Client: The target is a thioredoxin family protein from Isosphaeraceae: MTNPRPIPGWTPSTPEISGASIHDLAQRHPALAVHFWAPWNGHDPTMDRNIQPIRERFAGRVHFVSCNIDLAANDELARRCRIRNVPTLVVLVDGDPREPIVGCRGPDTLAAAIEVRLVSSESKRWRPFGTR

The starting nanobody, numbered sequentially like the target, is: QVQLVESGGGSVQAGGSLRLSCAASGVTSRINVMGWFRQAPGKQREFVAAINIGLGLIYYADSVKGRFTITRDNAKNTMYLQMDSLKPEDTAVYYCNAKLLISDTSQEDYWGQGTQVTVSS

Structure prediction before any mutation:
Amino acid sequence: MTNPRPIPGWTPSTPEISGASIHDLAQRHPALAVHFWAPWNGHDPTMDRNIQPIRERFAGRVHFVSCNIDLAANDELARRCRIRNVPTLVVLVDGDPREPIVGCRGPDTLAAAIEVRLVSSESKRWRPFGTR
Amino acid sequence: QVQLVESGGGSVQAGGSLRLSCAASGVTSRINVMGWFRQAPGKQREFVAAINIGLGLIYYADSVKGRFTITRDNAKNTMYLQMDSLKPEDTAVYYCNAKLLISDTSQEDYWGQGTQVTVSS
Repeated sequence: MTNPRPIPGWTPSTPEISGASIHDLAQRHPALAVHFWAPWNGHDPTMDRNIQPIRERFAGRVHFVSCNIDLAANDELARRCRIRNVPTLVVLVDGDPREPIVGCRGPDTLAAAIEVRLVSSESKRWRPFGTR
Repeated sequence: QVQLVESGGGSVQAGGSLRLSCAASGVTSRINVMGWFRQAPGKQREFVAAINIGLGLIYYADSVKGRFTITRDNAKNTMYLQMDSLKPEDTAVYYCNAKLLISDTSQEDYWGQGTQVTVSS
């Protein structure tokens, strides 16, 4: 009875992916939204709950997946996406990561942030996302 | 195979400080995450703090944020938990945890033996 029990882990409701598979996934899905999460982060479950109502809104346009940053196989993808905190959602358009959406956001705010990332960055250069 | 040895536990009055250490030995190059958990009598073990080594990310439970600081000495394969402003509610056995990569998509947990922290009012 001296060994501590494993702590039950929460996992996201969207499909888990590996950074090694991102190239193939991006060929099948022109727009991806990747929820970067960690098993011990108490804010990732809230982010997952906020993602659920918007998955239907983006059906056919954006494919939602999850990526566990505590697995070293995902380090290259996490660095390429400039992950510094979790939860973070990153939209990849044709495999190119857009500016990270950092932190928990309510569903409507999150959906608006995704829409901004779906447009070309050149069409938005004079009006950065944060100037609303 | 990894061995984890905690030290630094003890008794302190409320408001005091303690510093825990967790020394890792063995196949330490496969450790990807190190962390601290605690278990009070009659309660489930709960997360306290962790370091993702590859990305340099640090996580804290809300109950300890601002009072506890986790650090790691890369050269010594040793993780520390500085515990300041201790409260009686922090009384628990503190466990070091390491997550070792088994494959690209799986990992295995290793645990230390635990060290007792007692905070009296």

Consultant: All structures and binding effects here are computed, and however plausible, none has been measured.

Client: What does L55F+D104F+T105M do? In CDR2, L55 rests against the target's I69, D75 and A78; in CDR3, D104 meets target A73 and T105 grazes target L71.

Consultant: Predicted binding is greatly reduced, and no reliable pose emerges. Larger side chains may crowd this partly helical surface, but no single replacement can be blamed.

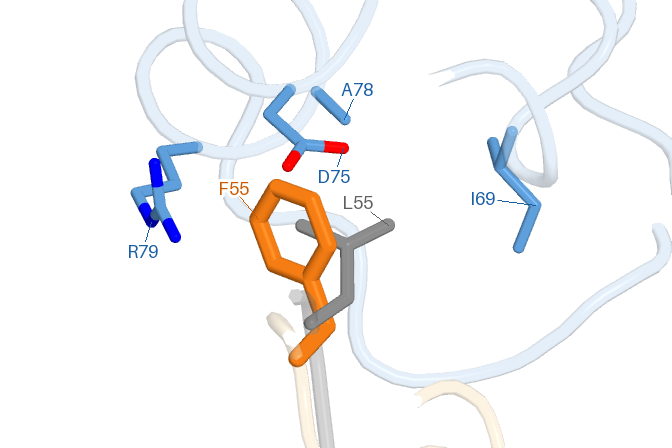
L55F, overlaid on the earlier pose, near I69, D75, A78 and R79, with the old side chain gray, the new orange and target residues blue. Dashes in these pictures mark polar contacts in a single prediction; the text goes by what most predictions agree on, which may be fewer bonds.

Client: And V33F+Y59L+K99A? V33 in CDR1 touches target D70. Y59 in CDR2 hydrogen-bonds to D70 and lies against target I69 and V86, while K99 in CDR3 contacts target W40.

Consultant: This mutant is predicted to be deleterious, with its placement uncertain. Added bulk at 33 or smaller side chains at 59 and 99 could be responsible.

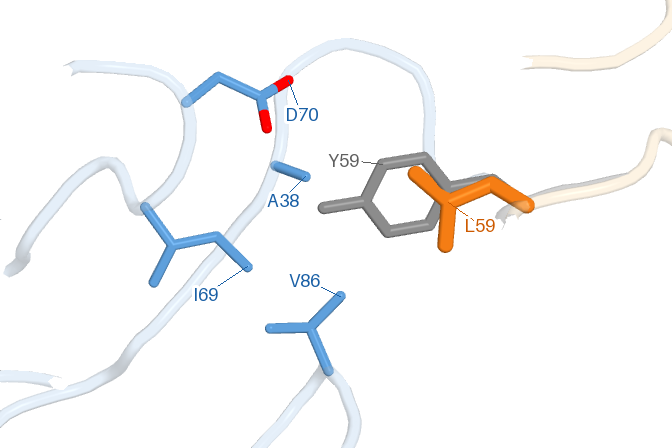
Y59L, overlaid on the earlier pose, with target A38, I69, D70 and V86.

Client: What about R30S+L57I? R30 in CDR1 has no lasting contact, and L57 in CDR2 leans on target R84.

Consultant: Predicted binding is reduced, leaving no dependable pose. Isoleucine branches closer to the backbone than leucine and may fit less well against R84.

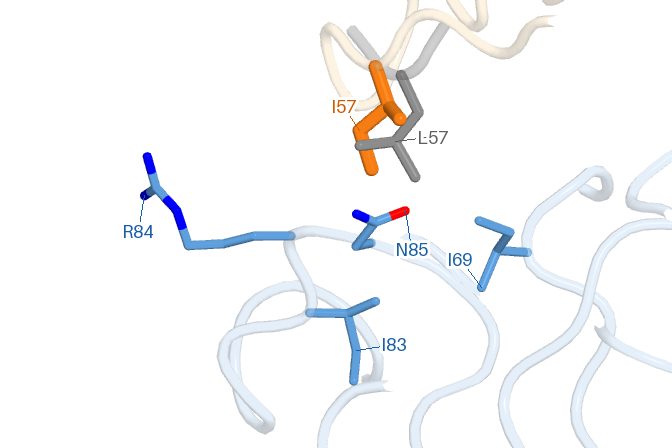
L57I with target I69, I83, R84 and N85.

Client: How about N32W+V33N+K99D? N32 in CDR1 hydrogen-bonds to the backbone of target D70, V33 touches that residue, and K99 meets target W40.

Consultant: The combination is predicted to be strongly deleterious. Without a trustworthy pose, I can only suspect that it disrupts the fit around D70.

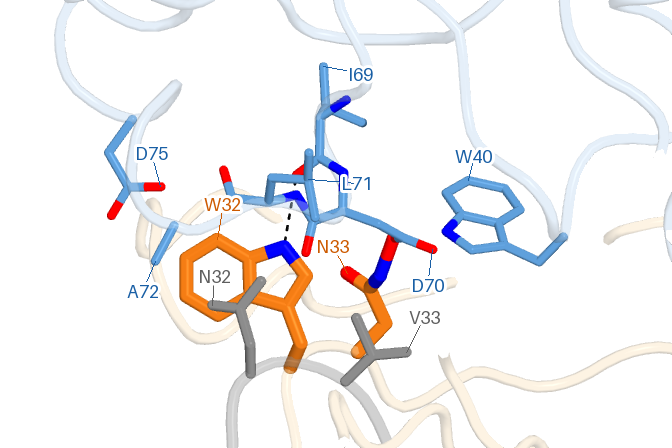
N32W+V33N with target W40, I69, D70, L71, A72 and D75.

Client: What happens with L55I+L57I? The first leucine covers target I69, D75 and A78, the second target R84.

Consultant: Predicted binding is sharply reduced, and the model cannot place the binder reliably. Both positions stay hydrophobic, so side-chain shape probably matters in CDR2.

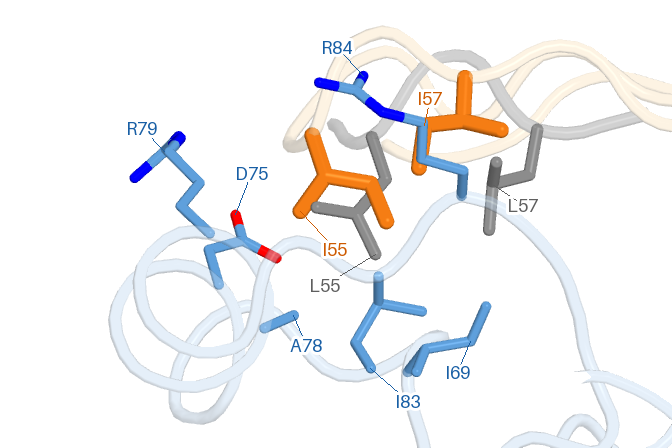
L55I+L57I with target I69, D75, A78, R79, I83 and R84.

Client: And K99L alone, changing the lysine against target W40?

Consultant: It is predicted to be highly deleterious, with no clear pose. Leucine might seem a natural partner for tryptophan, but this site may need a longer side chain with a polar tip.

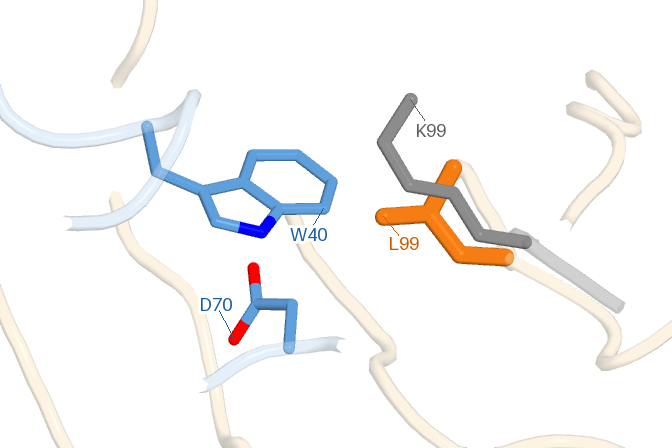
K99L with target W40 and D70.

Client: What of N32R+Y59F+D109E? N32 and Y59 both hydrogen-bond to target D70, Y59 also touches target I69 and V86, and D109 in CDR3 has no stable partner.

Consultant: Predicted binding is improved, so this becomes the incumbent. R32 forms a salt bridge with target D75, hydrogen-bonds to the backbone of I69 and D70, and reaches target A72. F59 gives up the hydroxyl's bond but adds target W40 and N85, while E109 remains free.

Elsewhere, binder D62 bonds to target H43, K99 pairs with D70, and D104 makes a backbone bond with A72, though L55 loses I69. Arginine's reach and charge plausibly suit this acidic patch, but the credit cannot be divided.

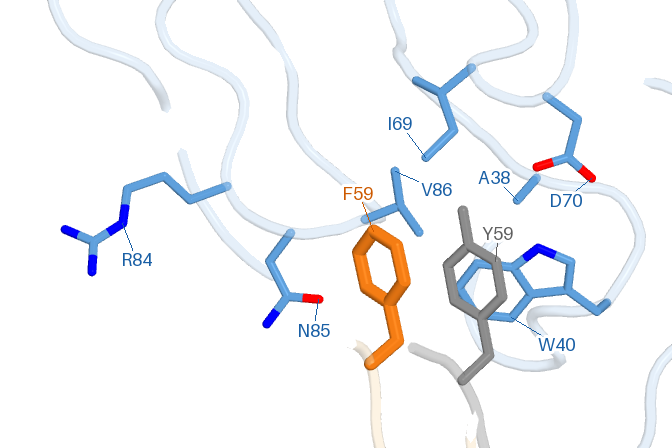
Y59F with target A38, W40, I69, D70, R84, N85 and V86.

Client: What does R30S do by itself? R30 still makes no persistent contact.

Consultant: It is predicted to be beneficial and joins the incumbent. S30 has no steady partner either, so contacts do not explain the gain. This points to L57I as the earlier problem in R30S+L57I, although the background differs.

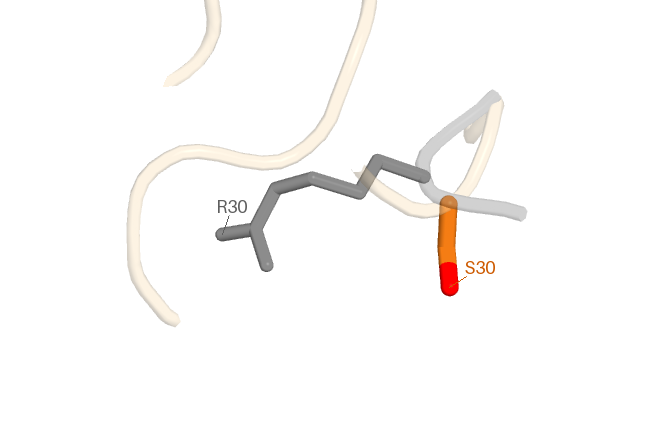
R30S, with no target residue close enough to draw.

Client: And R32Y+N52G+G54L? R32 engages target D70, A72 and D75. In CDR2, N52 hydrogen-bonds to the backbone of target I69, and G54's backbone bonds to target R79.

Consultant: Predicted binding is heavily reduced, with no credible pose. The arginine's salt bridge and the asparagine's amide are removed, and leucine may strain a loop that relies on glycine's flexibility.

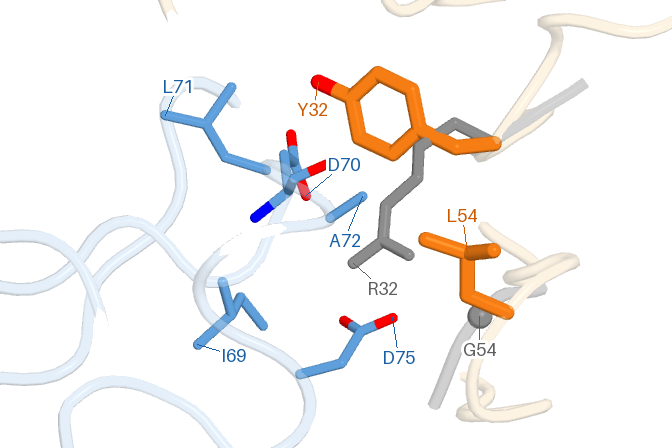
R32Y+G54L, overlaid on the earlier pose, with target I69, D70, L71, A72 and D75.

Client: How does L55I fare alone? L55 now sits against target D75 and A78.

Consultant: This replacement is predicted to be strongly deleterious. I55 touches I69 and D75 on the target but loses A78. Leucine's branching, farther from the backbone, probably fits that helix better.

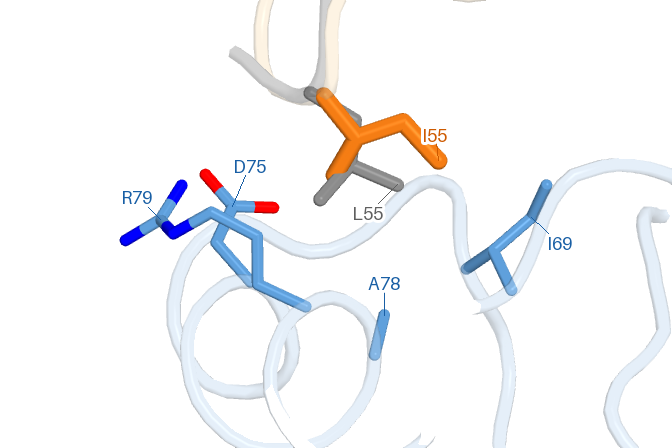
L55I with target I69, D75, A78 and R79.

Client: What about R32Y+F59S? R32 contacts target D70, A72 and D75, and F59 spreads over target W40, I69, N85 and V86.

Consultant: Predicted binding is much reduced, and the pose is unresolved. Tyrosine cannot form the salt bridge and serine cannot cover the ring's largely hydrophobic patch, so either could matter.

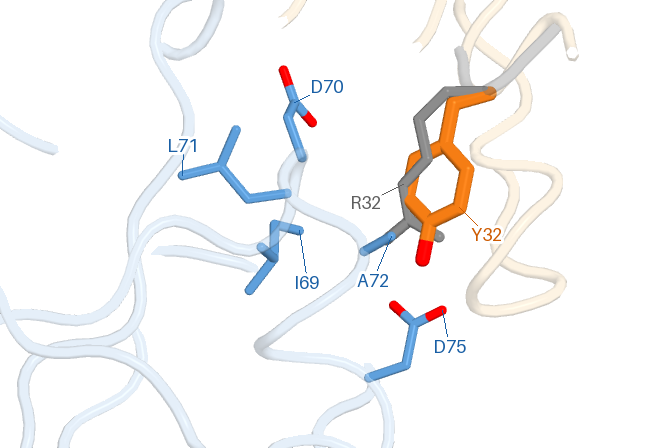
R32Y, overlaid on the earlier pose, with target I69, D70, L71, A72 and D75.

Client: And L55K+Q107L? L55 lies on target D75 and A78, and Q107 in CDR3 on target D70 and L71.

Consultant: The pair is predicted to be markedly deleterious. K55 gains a salt bridge to D75 and a bond to the backbone of target I69, and L107 keeps the glutamine's partners. However, the A78 contact disappears, as with isoleucine, and so does G54's bond to target R79. The new polar contacts apparently cannot compensate.

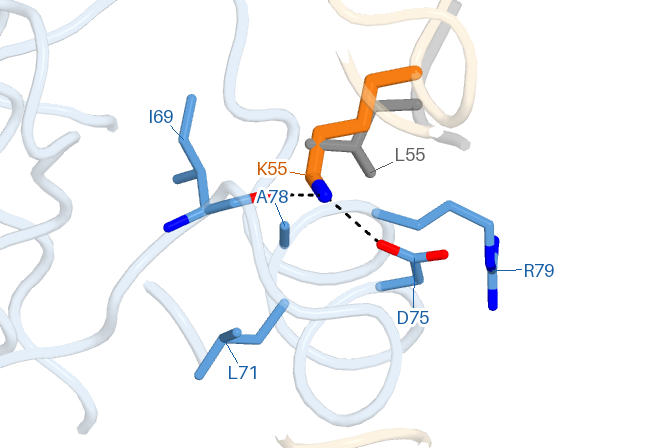
L55K with target I69, L71, D75, A78 and R79.

Client: What does K99E+Q107V give? K99 forms a salt bridge with target D70, and Q107 touches target D70 and L71.

Consultant: Predicted binding is improved, making this the incumbent. V107 keeps only L71, a suitably hydrophobic partner. E99 lies against D70 despite their like charges, so local contacts explain the gain poorly. Meanwhile the framework engages the target's N-terminal loop: binder F37 and R45 meet R5, and binder Q44 meets P4. That broader interface may outweigh the repulsion, though neither replacement is isolated.

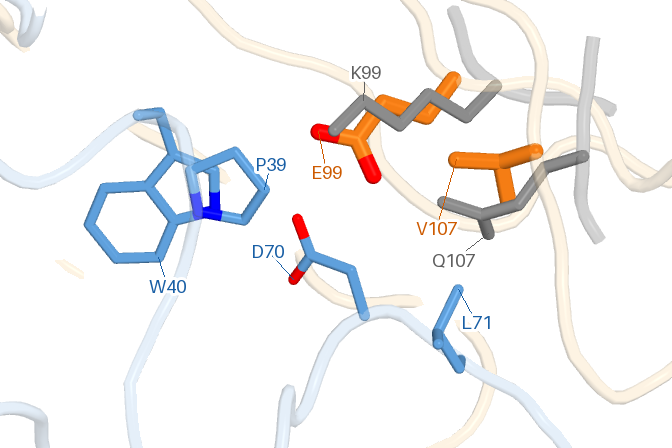
K99E+Q107V with target P39, W40, D70 and L71.

Client: How about N52D+S106H? N52 bonds to the backbone of target I69, and S106 in CDR3 just brushes target L71.

Consultant: Predicted binding is severely reduced, with no convincing pose. Aspartate lacks asparagine's hydrogen-bond donor and adds negative charge near target D70, a plausible cause, though histidine may contribute.

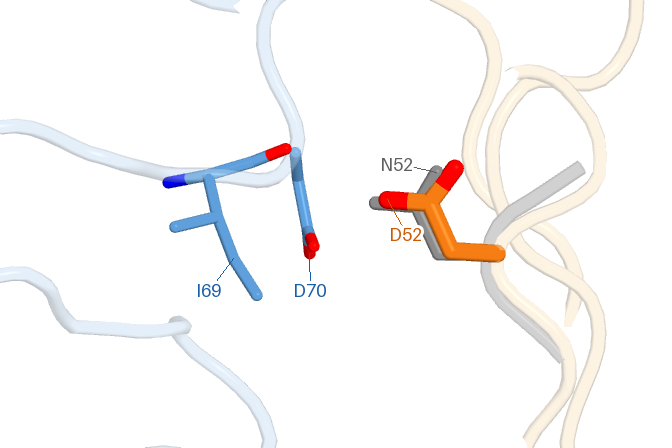
N52D, overlaid on the earlier pose, with target I69 and D70.

Client: And F59Y+E99V+S106E? F59 contacts target W40, I69 and N85, E99 adjoins target D70, and S106 skims target L71.

Consultant: This mutant is predicted to be strongly deleterious. Y59 trades I69 for target V86, V99 has no steady contact, and E106 remains peripheral. Binder L101 gains target A72, but R32 loses it, V33 loses D70, and F37 loses target R5. Valine may be too short at 99, consistent with the other shorter residues tried there, but the effects are inseparable.

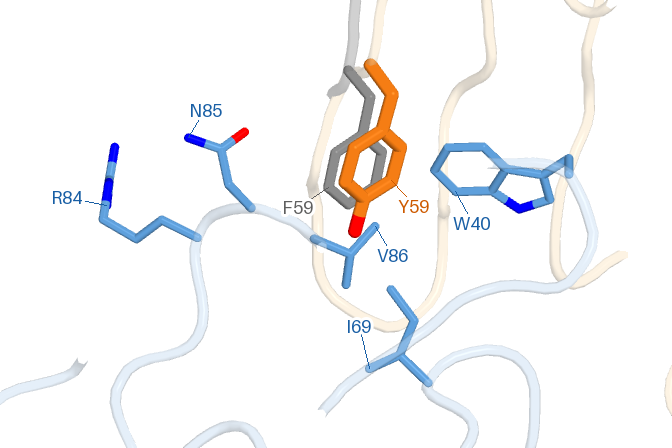
F59Y with target W40, I69, R84, N85 and V86.

Client: Which design is best overall?

Consultant: The incumbent, carrying R30S+N32R+Y59F+K99E+Q107V+D109E. Its predicted binding is greatly improved over the start, and its interface is modelled with confidence: QVQLVESGGGSVQAGGSLRLSCAASGVTSSIRVMGWFRQAPGKQREFVAAINIGLGLIFYADSVKGRFTITRDNAKNTMYLQMDSLKPEDTAVYYCNAELLISDTSVEEYWGQGTQVTVSS

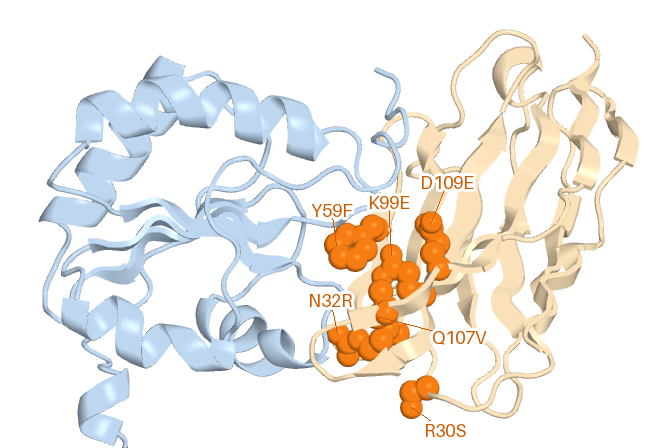
The final complex, with the target pale blue, the binder pale orange and side chains that differ from the start as orange spheres.

Client: What does this target want from a binder?

Consultant: Around target I69 to D75, the predictions favor arginine at binder position 32 for the salt bridge, valine at 33, asparagine at 52 as a backbone partner, and a long, polar-tipped residue at 99. Glutamate there, alongside V107 against target L71, does best. Binder D104 adds backbone bonds to target A72 and A73.

In CDR2, they favor G54 bonding to target R79, leucines at 55 and 57 against target A78 and R84, and phenylalanine at 59 over target W40 and I69. Framework F37 and F47 also cover W40, while binder E109 and W111 meet target R5. Serine is preferred at 30, for unclear reasons.

The clearest things to avoid are isoleucine at 55 and leucine at 99. On evidence from combined replacements, the predictions also disfavor aromatics at 32, losing the amide at 52, isoleucine at 57 and losing the ring at 59.